# Side-chain swaps in a minibinder against a Terasakiella STAS domain

The target is a STAS domain-containing protein from Terasakiella.

Target sequence: MILSCLRQGTNVALCIQGNFTFFENPDLSPLAIEIARGGFDRVIMDLKSCHLIDSTGLGLIMQVNALLEENNLRLEIQNAEGQVARMIHVAGFSGLLSDQSAA

Starting binder: SKEIEEAIKKIIKQVLGVDADDKTKVKPIFENEAGLFFLVFLKKGDDDVVLSMVFEKKKGSVELLNLIVNREPIEIEKVEVKLKGAN

Co-folded model of the target and the binder:
Amino acid sequence: MILSCLRQGTNVALCIQGNFTFFENPDLSPLAIEIARGGFDRVIMDLKSCHLIDSTGLGLIMQVNALLEENNLRLEIQNAEGQVARMIHVAGFSGLLSDQSAA
Amino acid sequence: SKEIEEAIKKIIKQVLGVDADDKTKVKPIFENEAGLFFLVFLKKGDDDVVLSMVFEKKKGSVELLNLIVNREPIEIEKVEVKLKGAN
Repeated sequence: MILSCLRQGTNVALCIQGNFTFFENPDLSPLAIEIARGGFDRVIMDLKSCHLIDSTGLGLIMQVNALLEENNLRLEIQNAEGQVARMIHVAGFSGLLSDQSAA
Repeated sequence: SKEIEEAIKKIIKQVLGVDADDKTKVKPIFENEAGLFFLVFLKKGDDDVVLSMVFEKKKGSVELLNLIVNREPIEIEKVEVKLKGAN
């Protein structure tokens, strides 16, 4: 798994490449807290290059969004496809999808 | 719940051909309005196995929607678990 943080103006993107599962188990809390306090308007999780997510990954998405909501932000999820898109849906995270990732 | 624990044991037997034992660990990851999300840790011979299980909440029951064994998504038959009150 490769995690990239890309800033574009007042937008920031968390780009996840590879598997987002128990076996990777990244600690996203420090990064989410830093982003939440960074004065950004939009926080995007880009899953274009993510091909597998499990319950651990879904729990981490929920945790990241909870930290952002403490600062009046909402995580936006983009570009999920296949298994990852299905898991986002079954986890009840469809409300976090941007219009582009909903396609 | 006790019904979900029994269903997990049946799923382990059905998919891996082994019985859950005292070394099998069920770790709830989260629960929301849509479902229940678990990791299950066990050994099959010398191998460590991690299962990711997702159950959809229904009225009076839950249904297994997703199963991943290690990094392999498993195609599953419909598994519904009927929930009873405190009994």

All structures and outcomes described here are computed predictions, and none comes from an experiment.

## Lysine 10 to glutamate, leucine 65 to histidine

Binder Lys10, in the first helix, makes no lasting target contact, while Leu65, on strand 4, lies against target Val90. The variant ranks higher than the start and becomes the running best. His65 keeps that contact, Glu10 stays off the target, and binder Val54 and Glu56 now reach Val90 too. Closer packing there may help, though neither swap is tested alone.

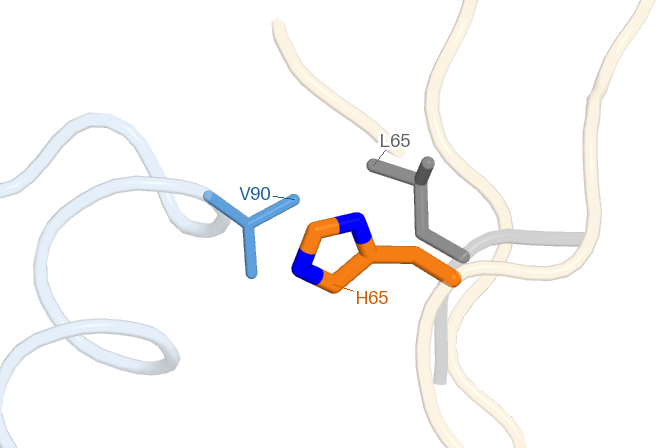
Leucine 65 to histidine beside target Val90, with the old side chain gray, the new one orange and the target blue. Only one of the repeated predictions is pictured each time, with dashes for its possible hydrogen bonds; the text counts only contacts that most of the models share.

## Phenylalanine 30 to leucine, asparagine 70 to glutamate

On strand 1, Phe30 covers target Leu58, Gly59, Met62 and Phe93; the loop residue Asn70 meets target Phe23. This variant is predicted to bind far worse. Glu70 still touches Phe23, but Leu30 retains only Met62, and binder Val54 leaves target Val90. Leucine is probably too small to cover this hydrophobic patch.

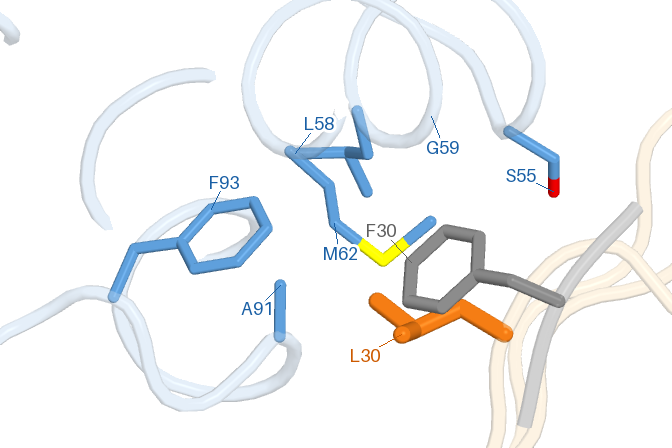
Phenylalanine 30 to leucine near target Leu58, Gly59, Met62 and Phe93.

## Alanine 34 to leucine, phenylalanine 38 to isoleucine

Ala34, in a loop, grazes target Val90, Ala91 and Gly92, and Phe38, on strand 2, hydrogen-bonds through its backbone to target Ser55. The pair ranks higher, and both swaps are carried forward. Ile38 preserves the bond, while Leu34 also brushes target His89. Such small contact changes do not clearly explain the gain.

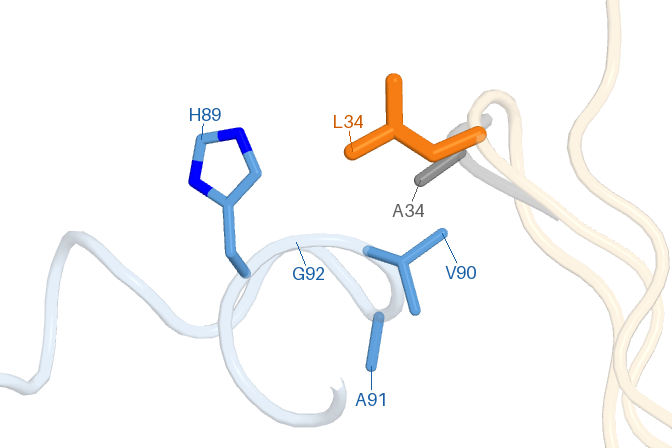
Alanine 34 to leucine beside target His89, Val90, Ala91 and Gly92.

## Leucine 34 to alanine, isoleucine 68 to phenylalanine

Leu34 lightly touches the target from His89 to Gly92, and Ile68, on strand 4, rests on target Leu52 and Asp54. The variant ranks lower than the running best. Phe68 adds target Thr21 and Ile53, but Ala34 gives up His89 and binder Val54 loses target Val90. Losses on that side may outweigh the ring's wider reach.

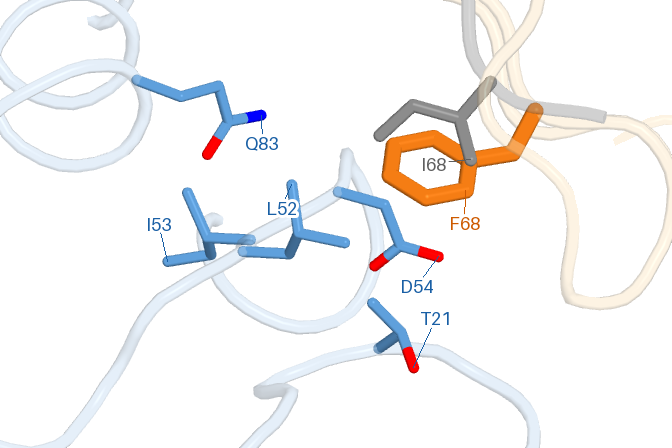
Isoleucine 68 to phenylalanine near target Thr21, Leu52, Ile53 and Asp54.

## Asparagine 70 to aspartate, proline 73 to arginine

These loop residues contact the target at Phe23 and Leu52, respectively. Predicted binding is worse with the swaps. Asp70 stays on Phe23, while Arg73 trades Leu52 for target Gln83 and comes near target Arg86, where like charges could repel. Binder Arg71 also loses its salt bridge to target Glu24, and binder Val54 its contact with target Val90.

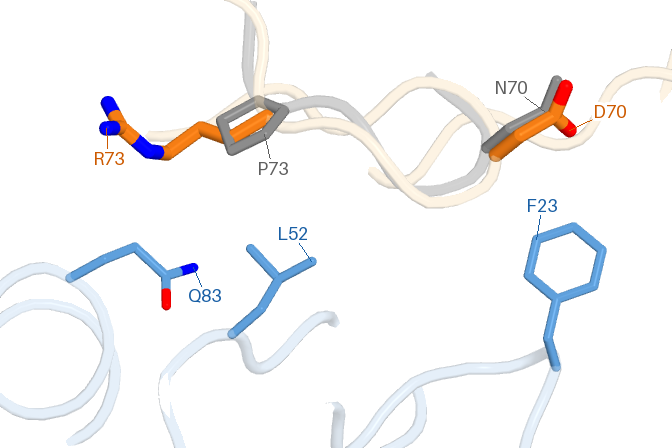
Proline 73 to arginine and asparagine 70 to aspartate, with target Phe23, Leu52 and Gln83.

## Leucine 34 to alanine, arginine 71 to lysine

Leu34 skims target His89 to Gly92, while Arg71, in a loop, leans on target Phe23 and pairs with target Glu24. The result ranks lower. Lys71 keeps Phe23 but not the salt bridge, Ala34 again misses His89, and binder Phe37 slips off target Val90. Both variants that restore Ala34 fall behind, suggesting that leucine helps, although each includes another swap.

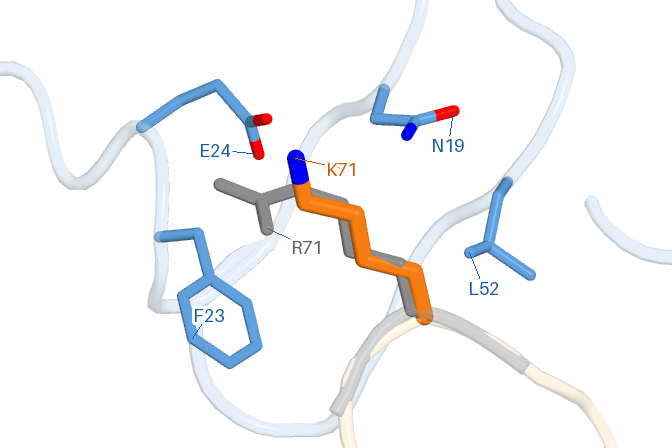
Arginine 71 to lysine near target Asn19, Phe23, Glu24 and Leu52.

## Serine 52 to asparagine, histidine 65 to serine

Ser52, on strand 3, touches target Asp54 and hydrogen-bonds to the backbone and side chain of target Ser55; His65 sits on target Val90. The variant ranks far lower. Asn52 keeps those bonds, and Ser65 exchanges Val90 for hydrogen bonds to target Arg86. Binder Phe30 shifts from target Phe93 to Ala91, and binder Ile38 and Met53 lose their backbone bonds to Ser55. The new polar contacts apparently cannot make up for these losses.

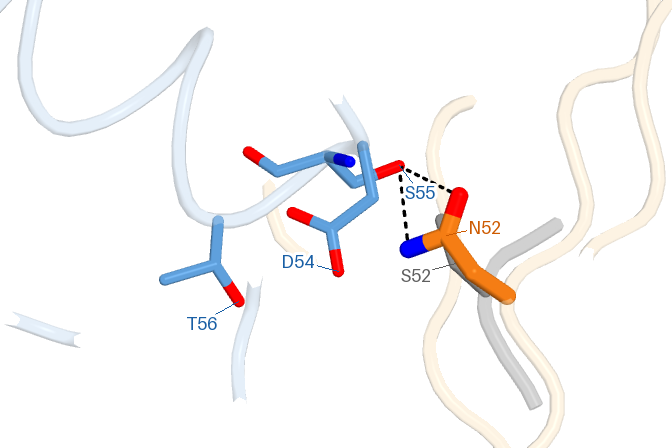
Serine 52 to asparagine beside target Asp54, Ser55 and Thr56.

## Phenylalanine 30 to leucine, histidine 65 to tyrosine

Phe30 spans target Leu58, Gly59, Met62 and Phe93, and His65 contacts target Val90. Together the swaps are predicted to bind far worse. Tyr65 holds Val90 and adds target Arg86, but Leu30 again reaches only Met62, and binder Val54 loses Val90. The repeated pattern points toward the missing ring at position 30.

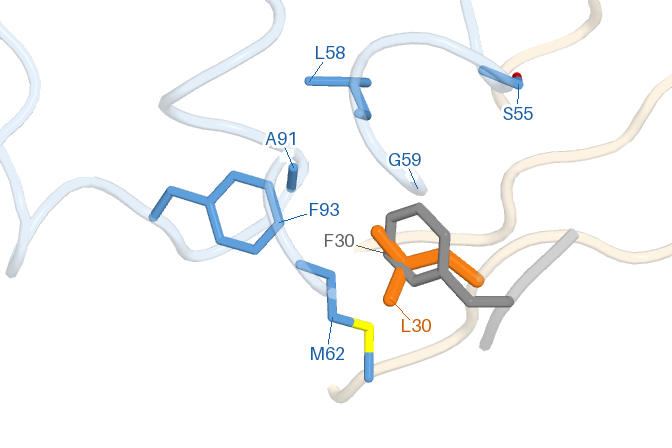
Phenylalanine 30 to leucine, shown with target Leu58, Gly59, Met62 and Phe93.

## Isoleucine 29 to threonine, proline 73 to serine

Ile29, on strand 1, lies against target Ser55, and Pro73 against target Leu52. This combination ranks lower. Thr29 hydrogen-bonds to Ser55, while Ser73 hardly reaches Leu52. Some neighboring contacts appear, but others go, including binder Phe30 on target Gly59 and binder Ile38's bond to Ser55. Nonpolar packing may suit these positions better than hydroxyl groups do.

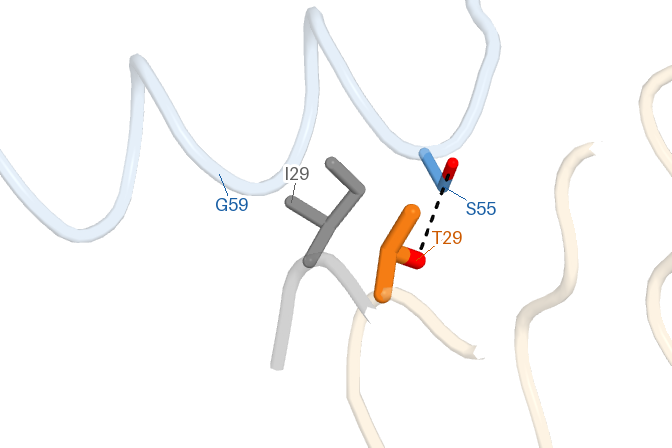
Isoleucine 29 to threonine near target Ser55 and Gly59.

## Valine 54 to serine

Binder Val54, on strand 3, nestles against target Met87 and Val90. This swap alone ranks far lower. Ser54 keeps Met87 but loses Val90, and binder Met53's bond to target Ser55 and binder Arg71's salt bridge also disappear. A small polar side chain likely fits poorly against this hydrophobic helix face.

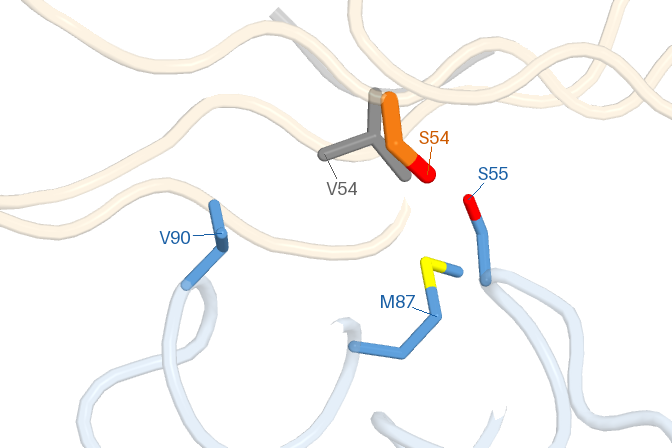
Valine 54 to serine with target Ser55, Met87 and Val90.

## Phenylalanine 37 to asparagine, histidine 65 to isoleucine

Phe37, on strand 2, contacts target Leu58, Val90 and Ala91, with His65 also on Val90. Predicted binding is far worse. Ile65 keeps Val90 and adds target Met87, but Asn37 touches only target Ser55. Binder Val54 loses Val90, and binder Arg71 its salt bridge. Replacing a large ring with an amide among nonpolar residues is the likelier cause.

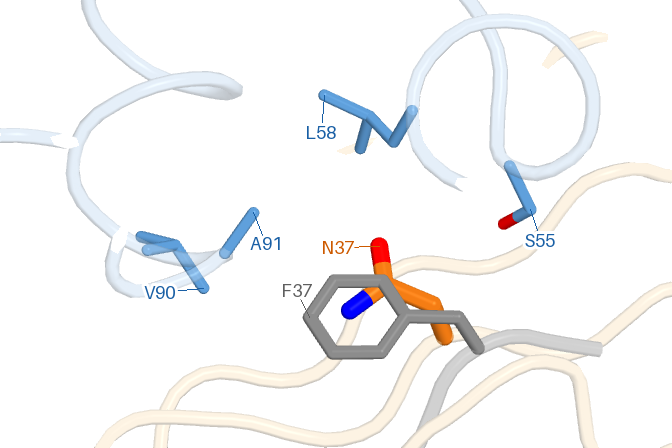
Phenylalanine 37 to asparagine near target Ser55, Leu58, Val90 and Ala91.

## Phenylalanine 30 to leucine, methionine 53 to tyrosine

Phe30 occupies the target patch around Leu58 and Met62, while Met53, on strand 3, bonds through its backbone to target Ser55. The variant ranks far lower. Its placement on the target is too uncertain to assign contacts. The drop matches the other Leu30 variants, although Tyr53 may contribute.

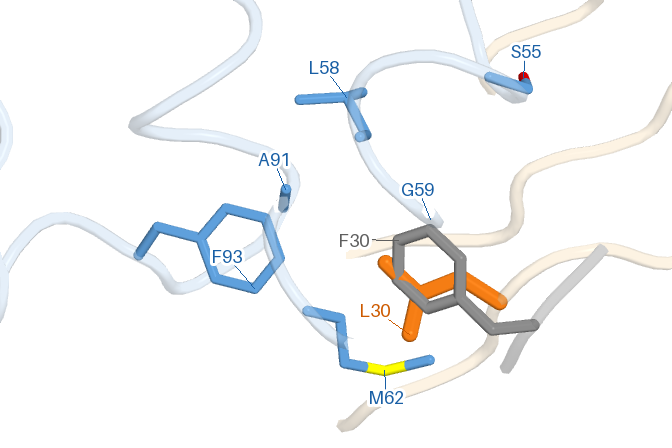
Phenylalanine 30 to leucine, with target Leu58, Gly59, Met62 and Phe93 nearby.

## Phenylalanine 30 to tyrosine, asparagine 70 to proline

Phe30 rests on target Leu58, Gly59, Met62 and Phe93, and Asn70 on target Phe23. These swaps are predicted to bind far worse. No reliable binding geometry emerges, so contacts offer no explanation. The tyrosine hydroxyl may be unwelcome in a nonpolar patch, or proline may distort the loop.

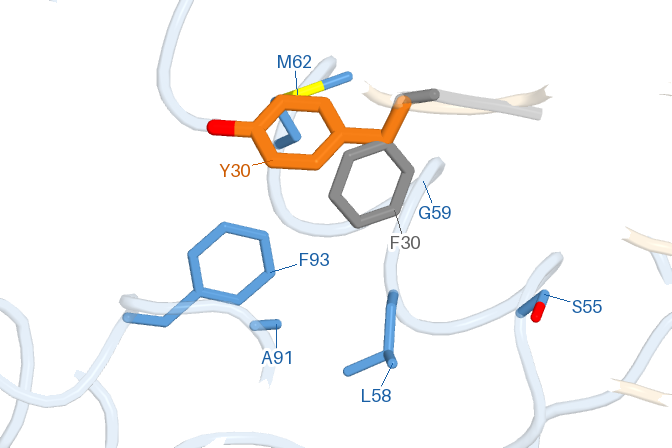
Phenylalanine 30 to tyrosine near target Leu58, Gly59, Met62 and Phe93, with the variant overlaid on the earlier design's pose.

## Glutamate 56 to asparagine, isoleucine 68 to phenylalanine

Glu56, on strand 3, touches target Val90, and Ile68 meets target Leu52 and Asp54. The variant ranks higher and becomes the running best. Asn56 has no persistent contact, while Phe68 adds target Thr21 and Phe23. Binder His65 gains target Met87, and binder Asn66 bonds to the backbone of target Ile53, though some strand 3 contacts lapse. Phe68 ranked lower when paired with Ala34, so any benefit may depend on context. Removing a charge beside Val90 could also help.

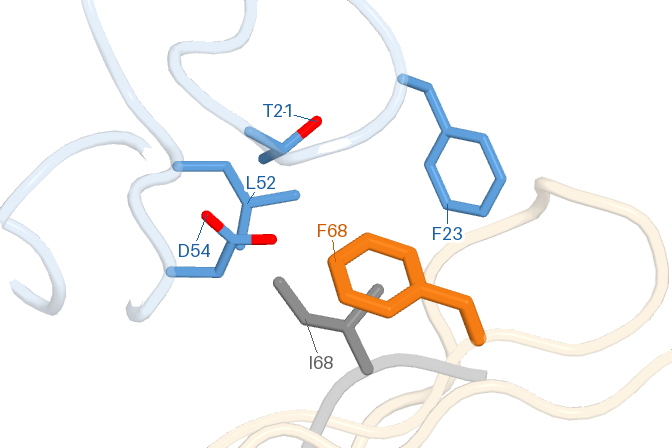
Isoleucine 68 to phenylalanine with target Thr21, Phe23, Leu52 and Asp54, the earlier binder overlaid on the variant's pose.

## Methionine 53 to serine

Met53 now only grazes target Ser55. The ranking is essentially unchanged, and the running best keeps methionine. Serine makes the same faint contact, suggesting that this side chain contributes little to the interface.

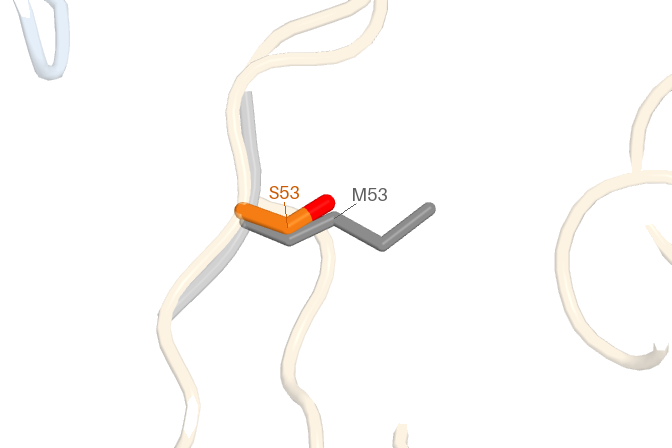
Methionine 53 to serine, with no target residue close enough to draw.

## Serine 52 to aspartate

Binder Ser52 hydrogen-bonds to the backbone and side chain of target Ser55. With this single swap, the variant is predicted to bind better, and aspartate is kept. Asp52 preserves the bonds and packs against target Asp54 and Ser55; binder Phe37 also reaches Ser55, and binder Asn66 bonds to target Gln83. Ser55 begins a helix, where exposed backbone NH groups suit a negative charge. That may outweigh the nearby charge of Asp54 and distinguish aspartate from the neutral asparagine tried earlier.

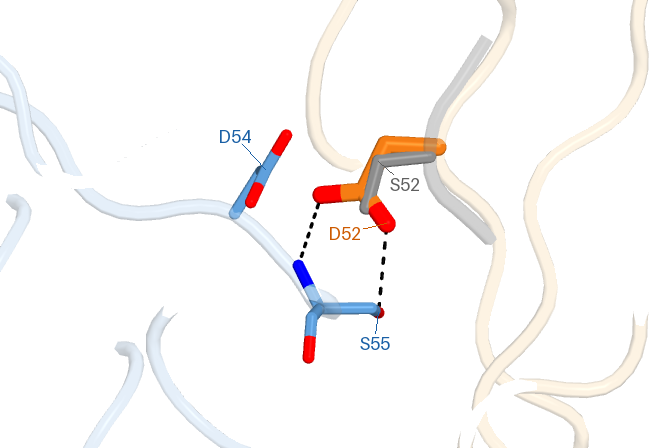
Serine 52 to aspartate beside target Asp54 and Ser55.

## The final design and what the target favors

The best design carries Glu10, Leu34, Ile38, Asp52, Asn56, His65 and Phe68. It ranks far higher than the start, and its interface is predicted with confidence.

Final binder: SKEIEEAIKEIIKQVLGVDADDKTKVKPIFENELGLFILVFLKKGDDDVVLDMVFNKKKGSVELHNLFVNREPIEIEKVEVKLKGAN

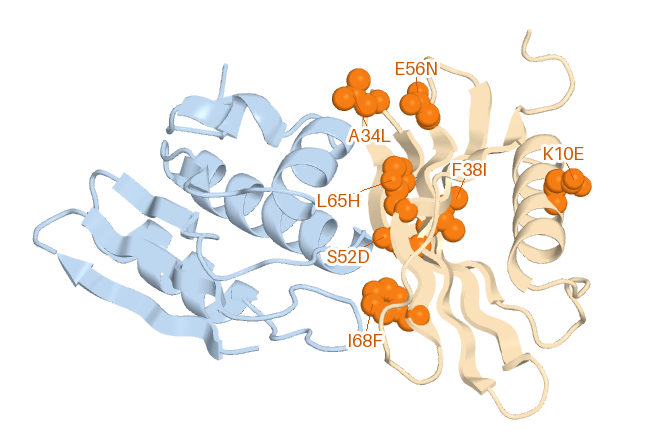
The final complex, with the target pale blue, the binder pale orange and side chains that differ from the start as orange spheres.

The predictions favor a hydrophobic binder face against the target's helices: phenylalanine at 30 over Leu58, Gly59, Met62 and Phe93, phenylalanine at 37 against Leu58, Val90 and Ala91, and valine at 54 on Val90. Binder Leu34 and His65 flank this patch, though their separate contributions are unresolved. At binder position 52, aspartate is favored for hydrogen bonding to target Ser55.

Along the target's loops, the favored design places Leu39 and Phe41 on target Phe22, Phe68 across target Thr21, Phe23, Leu52 and Asp54, Arg71 on target Phe23, and Pro73 on target Leu52. Binder position 53 tolerates serine.

The clearest thing to avoid is a small polar residue at binder position 54. Paired swaps also argue against replacing Phe30 or Phe37, trading nonpolar packing for hydrogen bonds at 29 or 65, and bringing a positive charge near target Arg86.